# Reading a nanobody interface with a NIPSNAP family protein

The target is a NIPSNAP family protein from Serratia ficaria: MSRVIEVLQYTLKPGSGAAFHDIMKNQSVPLHQKSGVNILRFGNSLHDPDSYYLVRSFLNSSEMESQLAQFYADACWREGPRGAIINMISESHRVVILGDSLT

The starting nanobody, numbered sequentially like the target: EVQLVESGGGLVQPGGSLRLSCAASGFTSKKYSTAWFRQAPGKEREGVSGIHTIFRETYYADSVKGRFTISSDNAKNTVYLQMNSLRPEDTAVYYCARVVDTVTKSLDPSDYDYWGKGTLVTVSS

Predicted starting complex, target first:
């Protein structure tokens, strides 16, 4: 059975792309790794540093919802990067695709 | 302009289930919290559950944890409250409320700017 891939795009406040990436690299990504949430790719878009992508992989849709709910409920997230990250995001878009779609 | 409309209330036996809906229209912000509040006769309005859009973060009053589940459907611009294992003390008018452009995760009514008219839930034999 194919894995599912979550593709996120964040529209950031103008001028915040570099600061957002620093928080992603230094705080959010390490927390994902510690929690066992698999990030495939993340970064600023080449065309606009204030357009940011995050791609995560999960066994299936049920595990995706469960793992993400646990991750965002954790004290390390809530008391760590959450406030700064949400403050810099103006809009978020989400699609969920089958992993086979990337081959 | 902006509107929140609750539906799905009704009469149900103890131990039963209901699903409330909060349909939103006229809102332009994509960053917001939507929360459910309830008010029984003679009591203060109290927070039940909320959801924040950016990471779909959910939060619950202790009295409903494990029994109620909040969710959202972006395509329908609707937030749901699934209420299971209902008890007589859950009887109240349930209100949907929203605050936009915020990091807030709060069950304090004073933090919310927009309110629906409410839907009645009665849990009785």
């Amino acid at each position: 059975m194919s894995r599912v891939i979550e593709v996120l795009q964040y529209t950031l406040k103008p001028g915040s792309g570099a600061a957002f990436h620093d928080i992603m690299k230094n705080q959010s990504v390490p927390l994902h790794q510690k929690s066992g949430v698999n990030i495939l790719r993340f970064g600023n878009s080449l065309h606009d540093p204030d357009s940011y992508y995050l791609v995560r992989s999960f066994l299936n849709s049920s595990e995706m919802e469960s793992q993400l709910a646990q991750f965002y409920a954790d004290a390390c997230w809530r008391e760590g990067p959450r406030g700064a990250i949400i403050n810099m995001i103006s809009e978020s878009h989400r699609v969920v695709i089958l992993g086979d779609s990337l081959t | 302009e902006v509107q929140l409309v609750e539906s799905g209330g009704g009469l149900v036996q103890p131990g039963g289930s209901l699903r409330l809906s909060c349909a939103a229209s006229g809102f332009t912000s994509k960053k917001y919290s939507t929360a459910w509040f309830r008010q029984a006769p003679g009591k203060e309005r109290e927070g039940v559950s909320g959801i924040h859009t950016i990471f779909r973060e959910t939060y619950y009053a202790d009295s409903v944890k494990g029994r109620f589940t909040i969710s959202s459907d972006n395509a329908k611009n609707t937030v749901y409250l699934q209420m299971n294992s209902l008890r007589p003390e859950d009887t109240a008018v349930y209100y949907c409320a929203r605050v936009v452009d915020t990091v807030t995760k709060s069950l304090d009514p004073s933090d919310y700017d927009y309110w629906g008219k409410g839907t009645l839930v009665t849990v009785s034999s």

All structures and changes in binding described here are computed predictions, not measurements.

## CDR2 and the surface around target Ile86

If we change the nanobody's Ile54 to Val and Phe55 to Trp, do we lose affinity? Yes, predicted affinity falls sharply. In the template, our best design so far, Ile54 rests against target Ile86 and Ile89, while Phe55 sits among target Tyr10, Tyr72, Trp77, Ile85 and Ile86. The mutant cannot be placed reliably. Valine may underfill one hydrophobic site, or tryptophan may crowd the other.

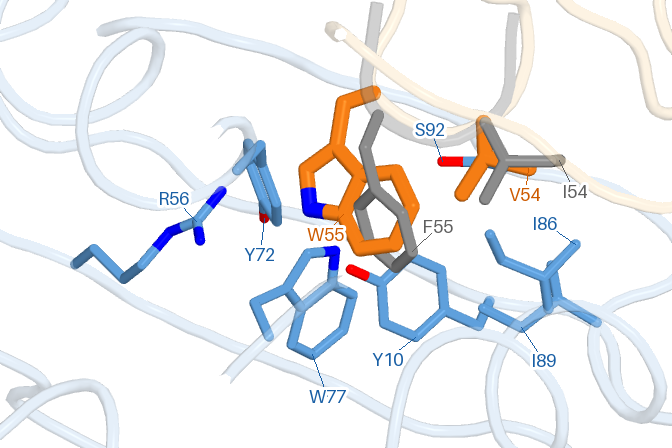
Ile54 to Val and Phe55 to Trp near target Tyr72, Trp77, Ile86 and Ile89, with old side chains gray, new ones orange and target residues blue. Throughout, dashed lines are the polar contacts of just the one model drawn; a bond that most other predictions lack is treated as absent in the text.

What happens with His52 to Lys and Val103 to Ala? Predicted affinity drops steeply. Both original residues lean on target Ile86, and Val103, in CDR3, also touches target Asn87 and makes a backbone hydrogen bond to target Arg82. No dependable pose emerges, perhaps because the pair puts a charge beside a hydrophobic residue while trimming its cover.

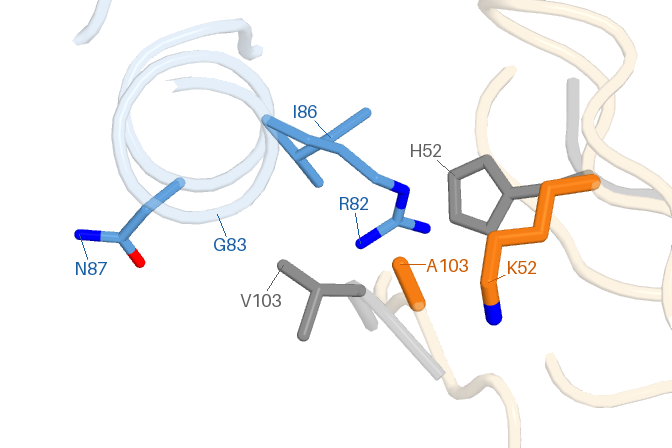
His52 to Lys and Val103 to Ala near target Arg82, Ile86 and Asn87.

Would a mutant with Phe55 to Leu and Thr102 to Arg improve our hit? No, it is a predicted setback. Leucine keeps target Tyr72, Trp77 and Ile86 but lets go of Tyr10 and Ile85. Thr102 only grazed the target, and arginine finds no lasting partner. The nanobody also loses Arg56's salt bridge to target Glu65 and Val103's bond to target Arg82. Either change could be responsible.

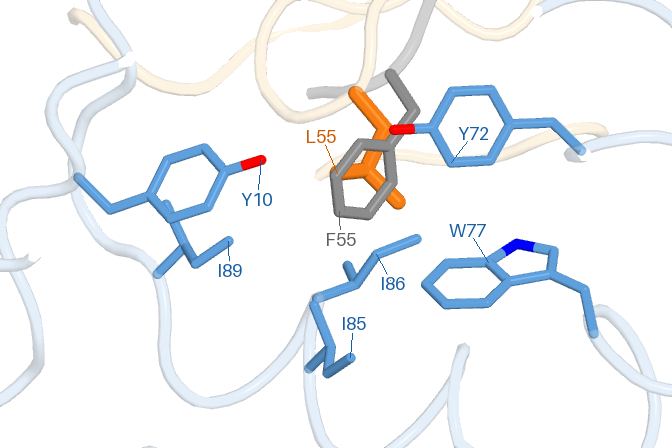
Phe55 to Leu among target Tyr10, Tyr72, Trp77 and Ile86.

Can Lys30 to Leu with Phe55 to Ile be regarded as beneficial? No, the pair is predicted to be detrimental. Lys30, in CDR1, lies against target Glu91, an acidic neighbor that should suit lysine better than leucine. The mutant's pose is too uncertain to show how isoleucine fits.

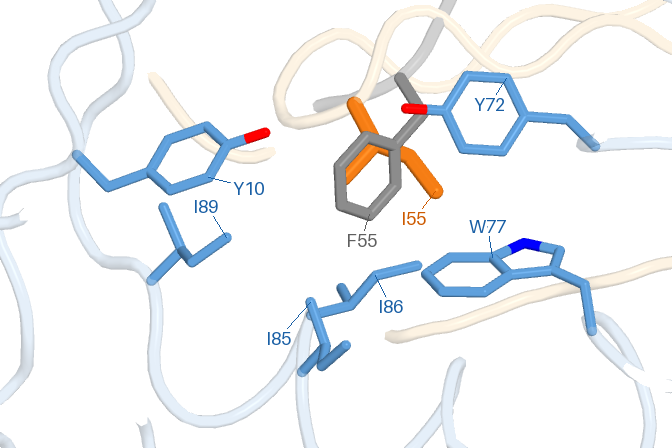
Phe55 to Ile beside target Tyr72, Trp77 and Ile86.

If we pair His52 to Met with Phe55 to Ile, do we lose affinity? No, predicted affinity is roughly kept. Methionine only brushes target Arg82 and Ile86, and isoleucine holds target Tyr72, Trp77 and Ile86. The nanobody's Ile54 leaves target Ile86 but gains packing on Glu91 and a backbone hydrogen bond to Ser92, which may offset the losses. Position 55 can apparently do without a ring, casting some suspicion on Leu30 in the previous mutant.

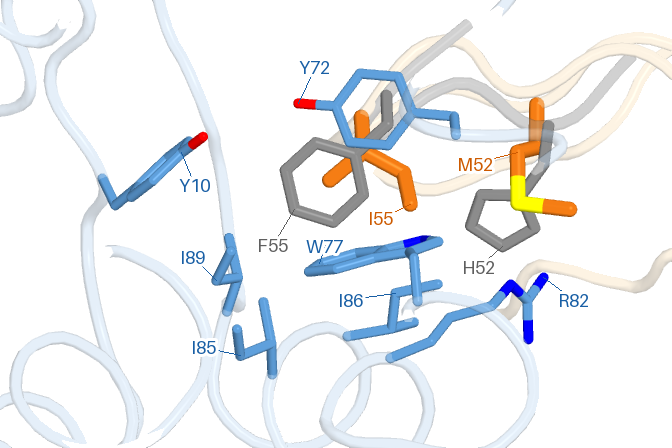
His52 to Met and Phe55 to Ile near target Tyr72, Trp77, Arg82 and Ile86.

## CDR1 and the contacts around Arg56

How does affinity respond to Arg56 to Pro and Val103 to Ser? Predicted affinity falls. Arg56 packs against the like-charged target Arg94 and forms a salt bridge with target Glu65. Proline gives up both, touches target Tyr72 instead, and may constrain the loop. Serine keeps the backbone bond to target Arg82 and contact with Ile86, but no longer packs against Asn87.

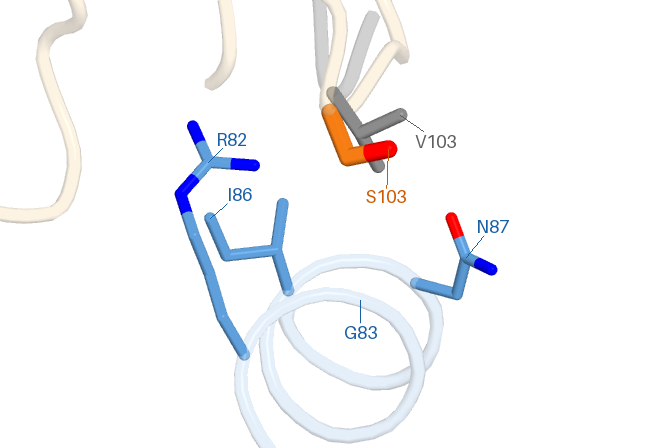
Val103 to Ser beside target Arg82, Ile86 and Asn87.

Would Lys31 to Ile with Ile54 to Val give us a better hit? No, the prediction is a major setback, with no trustworthy pose. Lys31 hydrogen-bonds to the backbone of target Ile86 and Ile89, something an isoleucine side chain cannot do. Valine also shortens the residue covering those same two isoleucines, so both changes plausibly weaken one patch.

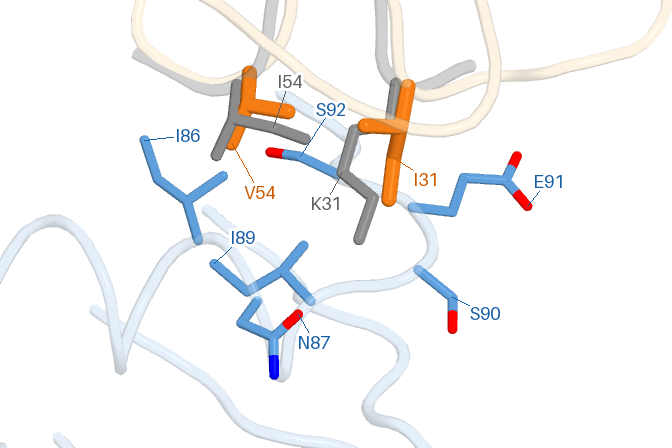
Lys31 to Ile and Ile54 to Val near target Ile86 and Ile89, with the mutant laid onto the template's pose.

Do Lys30 to Phe and Arg56 to Gln help engage the target? No, they are predicted to be strongly detrimental. The mutant has no reliable placement. Each change removes a positive charge near a target glutamate, Glu91 for position 30 and Glu65 for position 56, which may account for the loss.

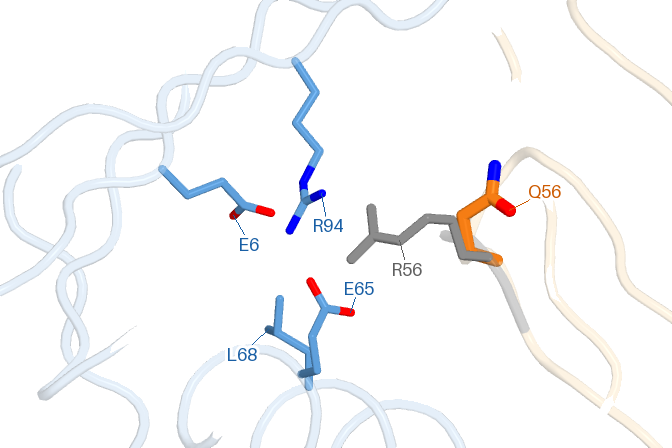
Arg56 to Gln near target Glu65 and Arg94, with the mutant laid onto the template's pose.

## CDR3 and its CDR2 neighbors along the target helices

If we make Phe55 to Tyr and Val103 to Gln, does affinity suffer? Yes, predicted affinity falls a long way, and the pose is unresolved. Tyrosine brings a hydroxyl into a largely hydrophobic site, while glutamine puts a longer, polar chain where valine meets target Ile86 and Asn87. Either might fit poorly.

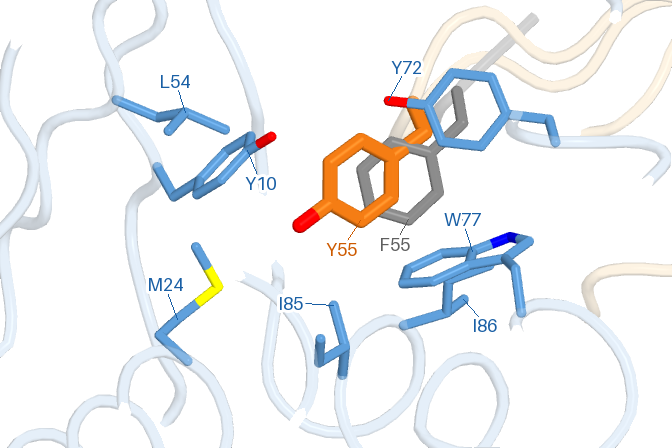
Phe55 to Tyr among target Tyr10, Tyr72, Trp77 and Ile85.

What follows from Thr102 to Asn and Val103 to Ile? Predicted affinity again drops sharply. Thr102 has only a glancing contact with target Ile86, and isoleucine is just one carbon larger than valine. Space at 103 may be tight, or Thr102 may help shape the loop, but without a credible pose we cannot tell.

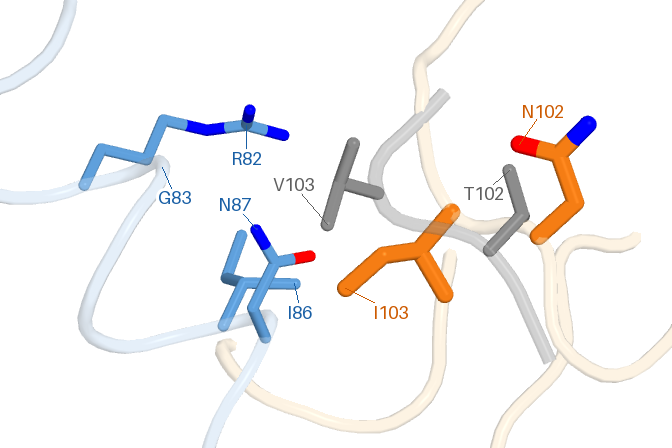
Thr102 to Asn and Val103 to Ile near target Gly83, Ile86 and Asn87.

Would swapping the template for a mutant with Val103 to Thr and Lys105 to Gly improve our hit? Yes, it is a large predicted improvement, and this becomes the template. Threonine, similar in shape to valine, keeps the backbone bond to target Arg82 and the packing on Ile86 and Asn87. Lys105 pressed a positive charge against target Arg82, whereas glycine scarcely touches it. The nanobody's Thr58 also gains a backbone hydrogen bond to target Arg78. Relief of repulsion is a likely contributor, though neither change is tested alone.

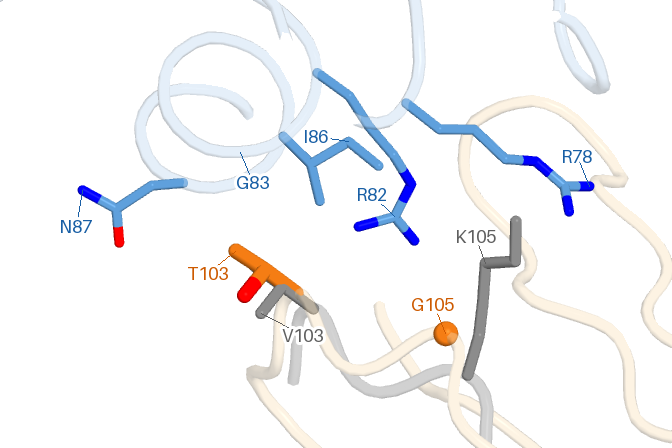
Val103 to Thr and Lys105 to Gly near target Arg78, Arg82, Ile86 and Asn87.

Are Phe55 to Val and Tyr59 to Trp beneficial? No, the pair is predicted to be inconsequential. Valine retains only target Tyr72 from phenylalanine's contacts, while tryptophan lies against target Arg78, which tyrosine merely skimmed. Ile54 again trades target Ile86 for Glu91 and Ser92. Gains and losses may cancel, and the template stays.

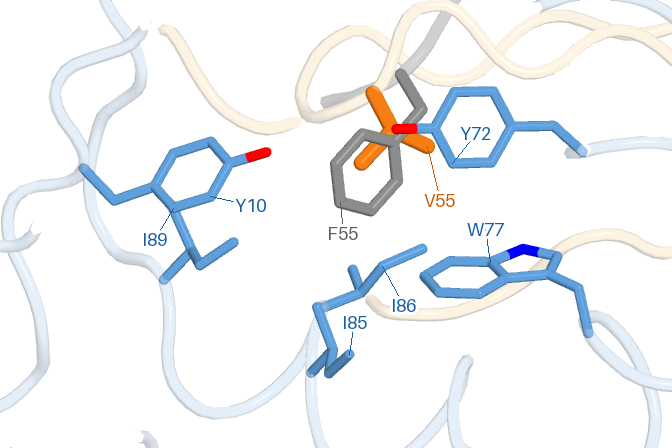
Phe55 to Val near target Tyr10, Tyr72, Trp77 and Ile86.

If we change Thr103 to Ser and Gly105 to Ala, do we lose affinity? No, predicted affinity holds about level, and we keep the template. Serine preserves the contacts with target Arg82 and Ile86 and hydrogen-bonds to Asn87 instead of packing against it. Alanine, like glycine, hardly meets target Arg82. This suggests that small, uncharged residues suit 105, without glycine being essential.

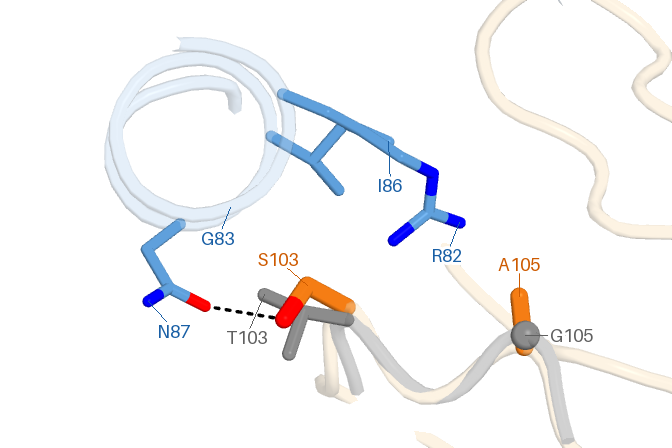
Thr103 to Ser and Gly105 to Ala near target Arg82, Ile86 and Asn87.

## CDR2 and its surroundings

What do Ile54 to Thr and Arg56 to Tyr do to affinity? Predicted affinity falls heavily. Threonine still touches target Ile86 and Ile89 and adds a backbone bond to Ser92, but offers less hydrophobic surface. Tyrosine packs against target Arg94 without repelling it, yet forfeits the salt bridge to Glu65. Thr58's bond to target Arg78 also disappears. Removing a like charge evidently does not guarantee a gain.

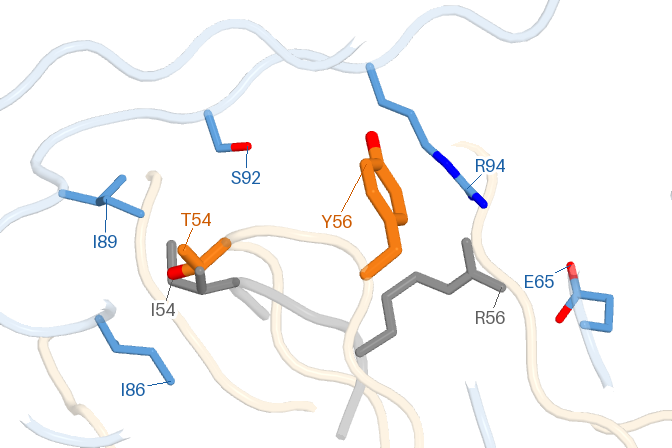
Ile54 to Thr and Arg56 to Tyr near target Glu65, Ile86, Ile89 and Arg94.

Would Phe55 to Leu with Glu57 to Asp improve our hit? Yes, it is a predicted improvement, and both changes enter the template. Leucine covers target Tyr72, Trp77, Ile85 and Ile86, missing only Tyr10. Aspartate loses glutamate's hydrogen bond to target Trp77 but keeps the salt bridge to Arg82, and the nanobody's Thr104 gains a backbone bond to that arginine. The shorter side chains may let the loops settle differently. Leu55 appeared earlier in a setback, so its value may depend on its company.

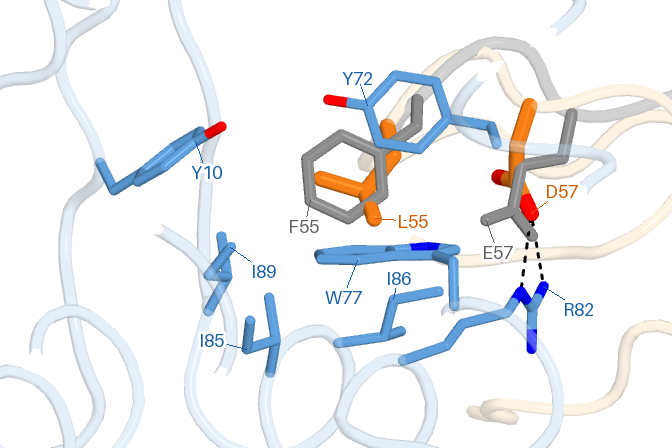
Phe55 to Leu and Glu57 to Asp near target Tyr72, Trp77, Arg82 and Ile86.

Can Ile54 to Trp and Arg56 to Phe be counted as beneficial? No, they are predicted to be severely detrimental, leaving no convincing pose. Tryptophan may be too bulky for isoleucine's place against target Ile86 and Ile89, and phenylalanine cannot form arginine's salt bridge to target Glu65.

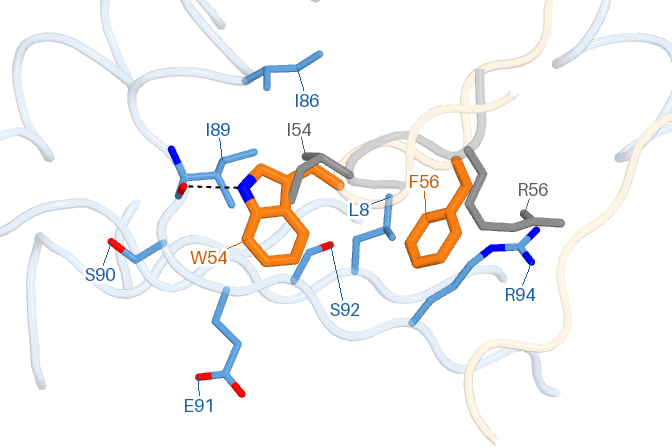
Ile54 to Trp and Arg56 to Phe near target Ile86, Ile89 and Arg94.

If we make Leu55 to Tyr and Asp57 to Glu, do we lose affinity? Yes, predicted affinity falls greatly. Tyrosine hydrogen-bonds to target Tyr10, and glutamate bonds to target Trp77 and forms salt bridges with Arg78 and Arg82. However, both position 55 and the nanobody's His52 lose hold of target Ile86. Since earlier templates accommodated Glu57, tyrosine is the likelier cause: its new polar contact may not repay the lost hydrophobic packing.

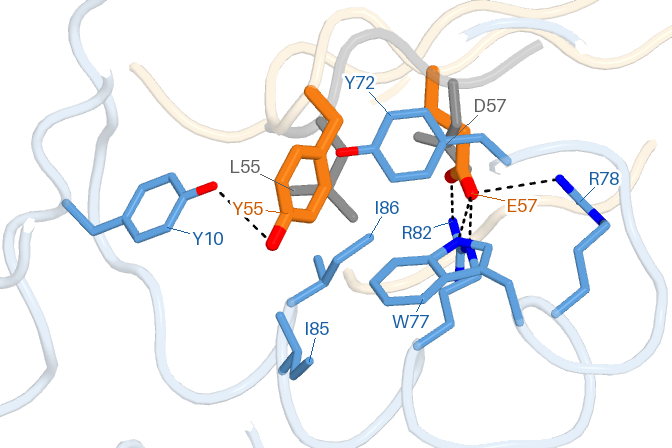
Leu55 to Tyr and Asp57 to Glu near target Tyr10, Trp77, Arg78, Arg82 and Ile86.

How does affinity change with Thr53 to Asn and, in CDR3, Asp111 to Glu? Predicted affinity rises, and both changes are carried forward. Neither position touches the target consistently, before or after. The nanobody's Lys30 regains contact with target Glu91, while Lys31 approaches the like-charged target Lys13. These contacts do not clearly explain the gain.

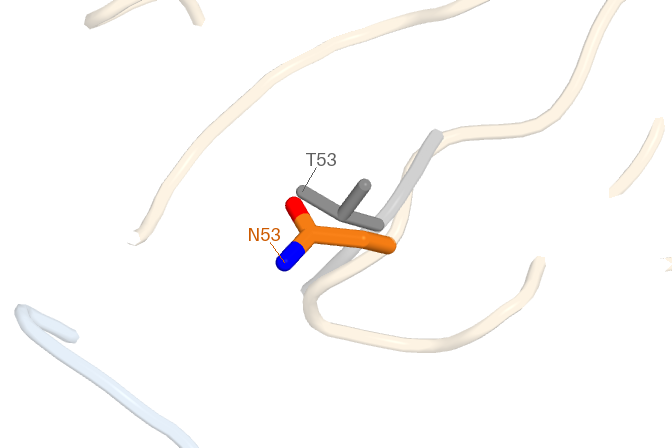
Thr53 to Asn, with no target residue close enough to draw.

## What this target wants

The best design carries Thr53 to Asn, Phe55 to Leu, Glu57 to Asp, Val103 to Thr, Lys105 to Gly and Asp111 to Glu. It is predicted to bind far better than the starting nanobody, with a confidently modelled interface.

Its sequence is: EVQLVESGGGLVQPGGSLRLSCAASGFTSKKYSTAWFRQAPGKEREGVSGIHNILRDTYYADSVKGRFTISSDNAKNTVYLQMNSLRPEDTAVYYCARVVDTTTGSLDPSEYDYWGKGTLVTVSS

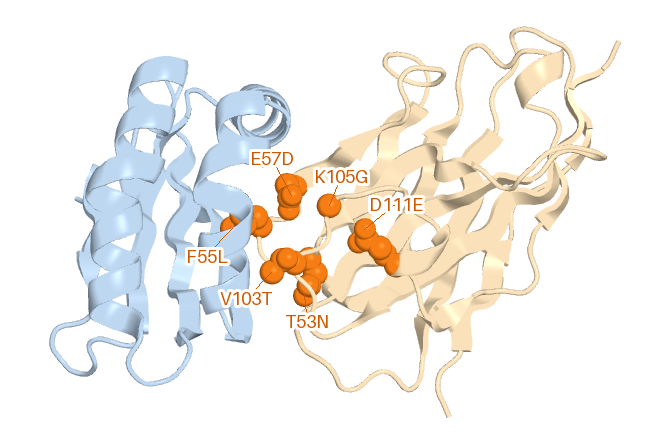
The final complex, with the target pale blue, the nanobody pale orange and side chains that differ from the start as orange spheres.

Because every change is tested in a pair, preferences at single positions remain inferences. The predictions favor close cover of target Ile86 and its hydrophobic neighbors, supplied by the nanobody's His52, Ile54 and a moderately sized nonpolar residue such as leucine at 55. Every mutant that replaces Ile54, or puts tyrosine or tryptophan at 55, fares much worse.

Around target Arg82, they favor an acidic residue at 57, backbone hydrogen bonds from CDR3, compact threonine or perhaps serine at 103, and a small, uncharged residue at 105. Larger side chains at 103 and a positive charge at 105 look best avoided.

At the flanks, they favor keeping Lys30 beside target Glu91, Lys31 bonded to the target backbone around Ile86 and Ile89, and Arg56 against target Arg94. Although Arg56 shows no salt bridge to target Glu65 in the final model, every mutant that removes any of these basic residues is predicted to bind less well.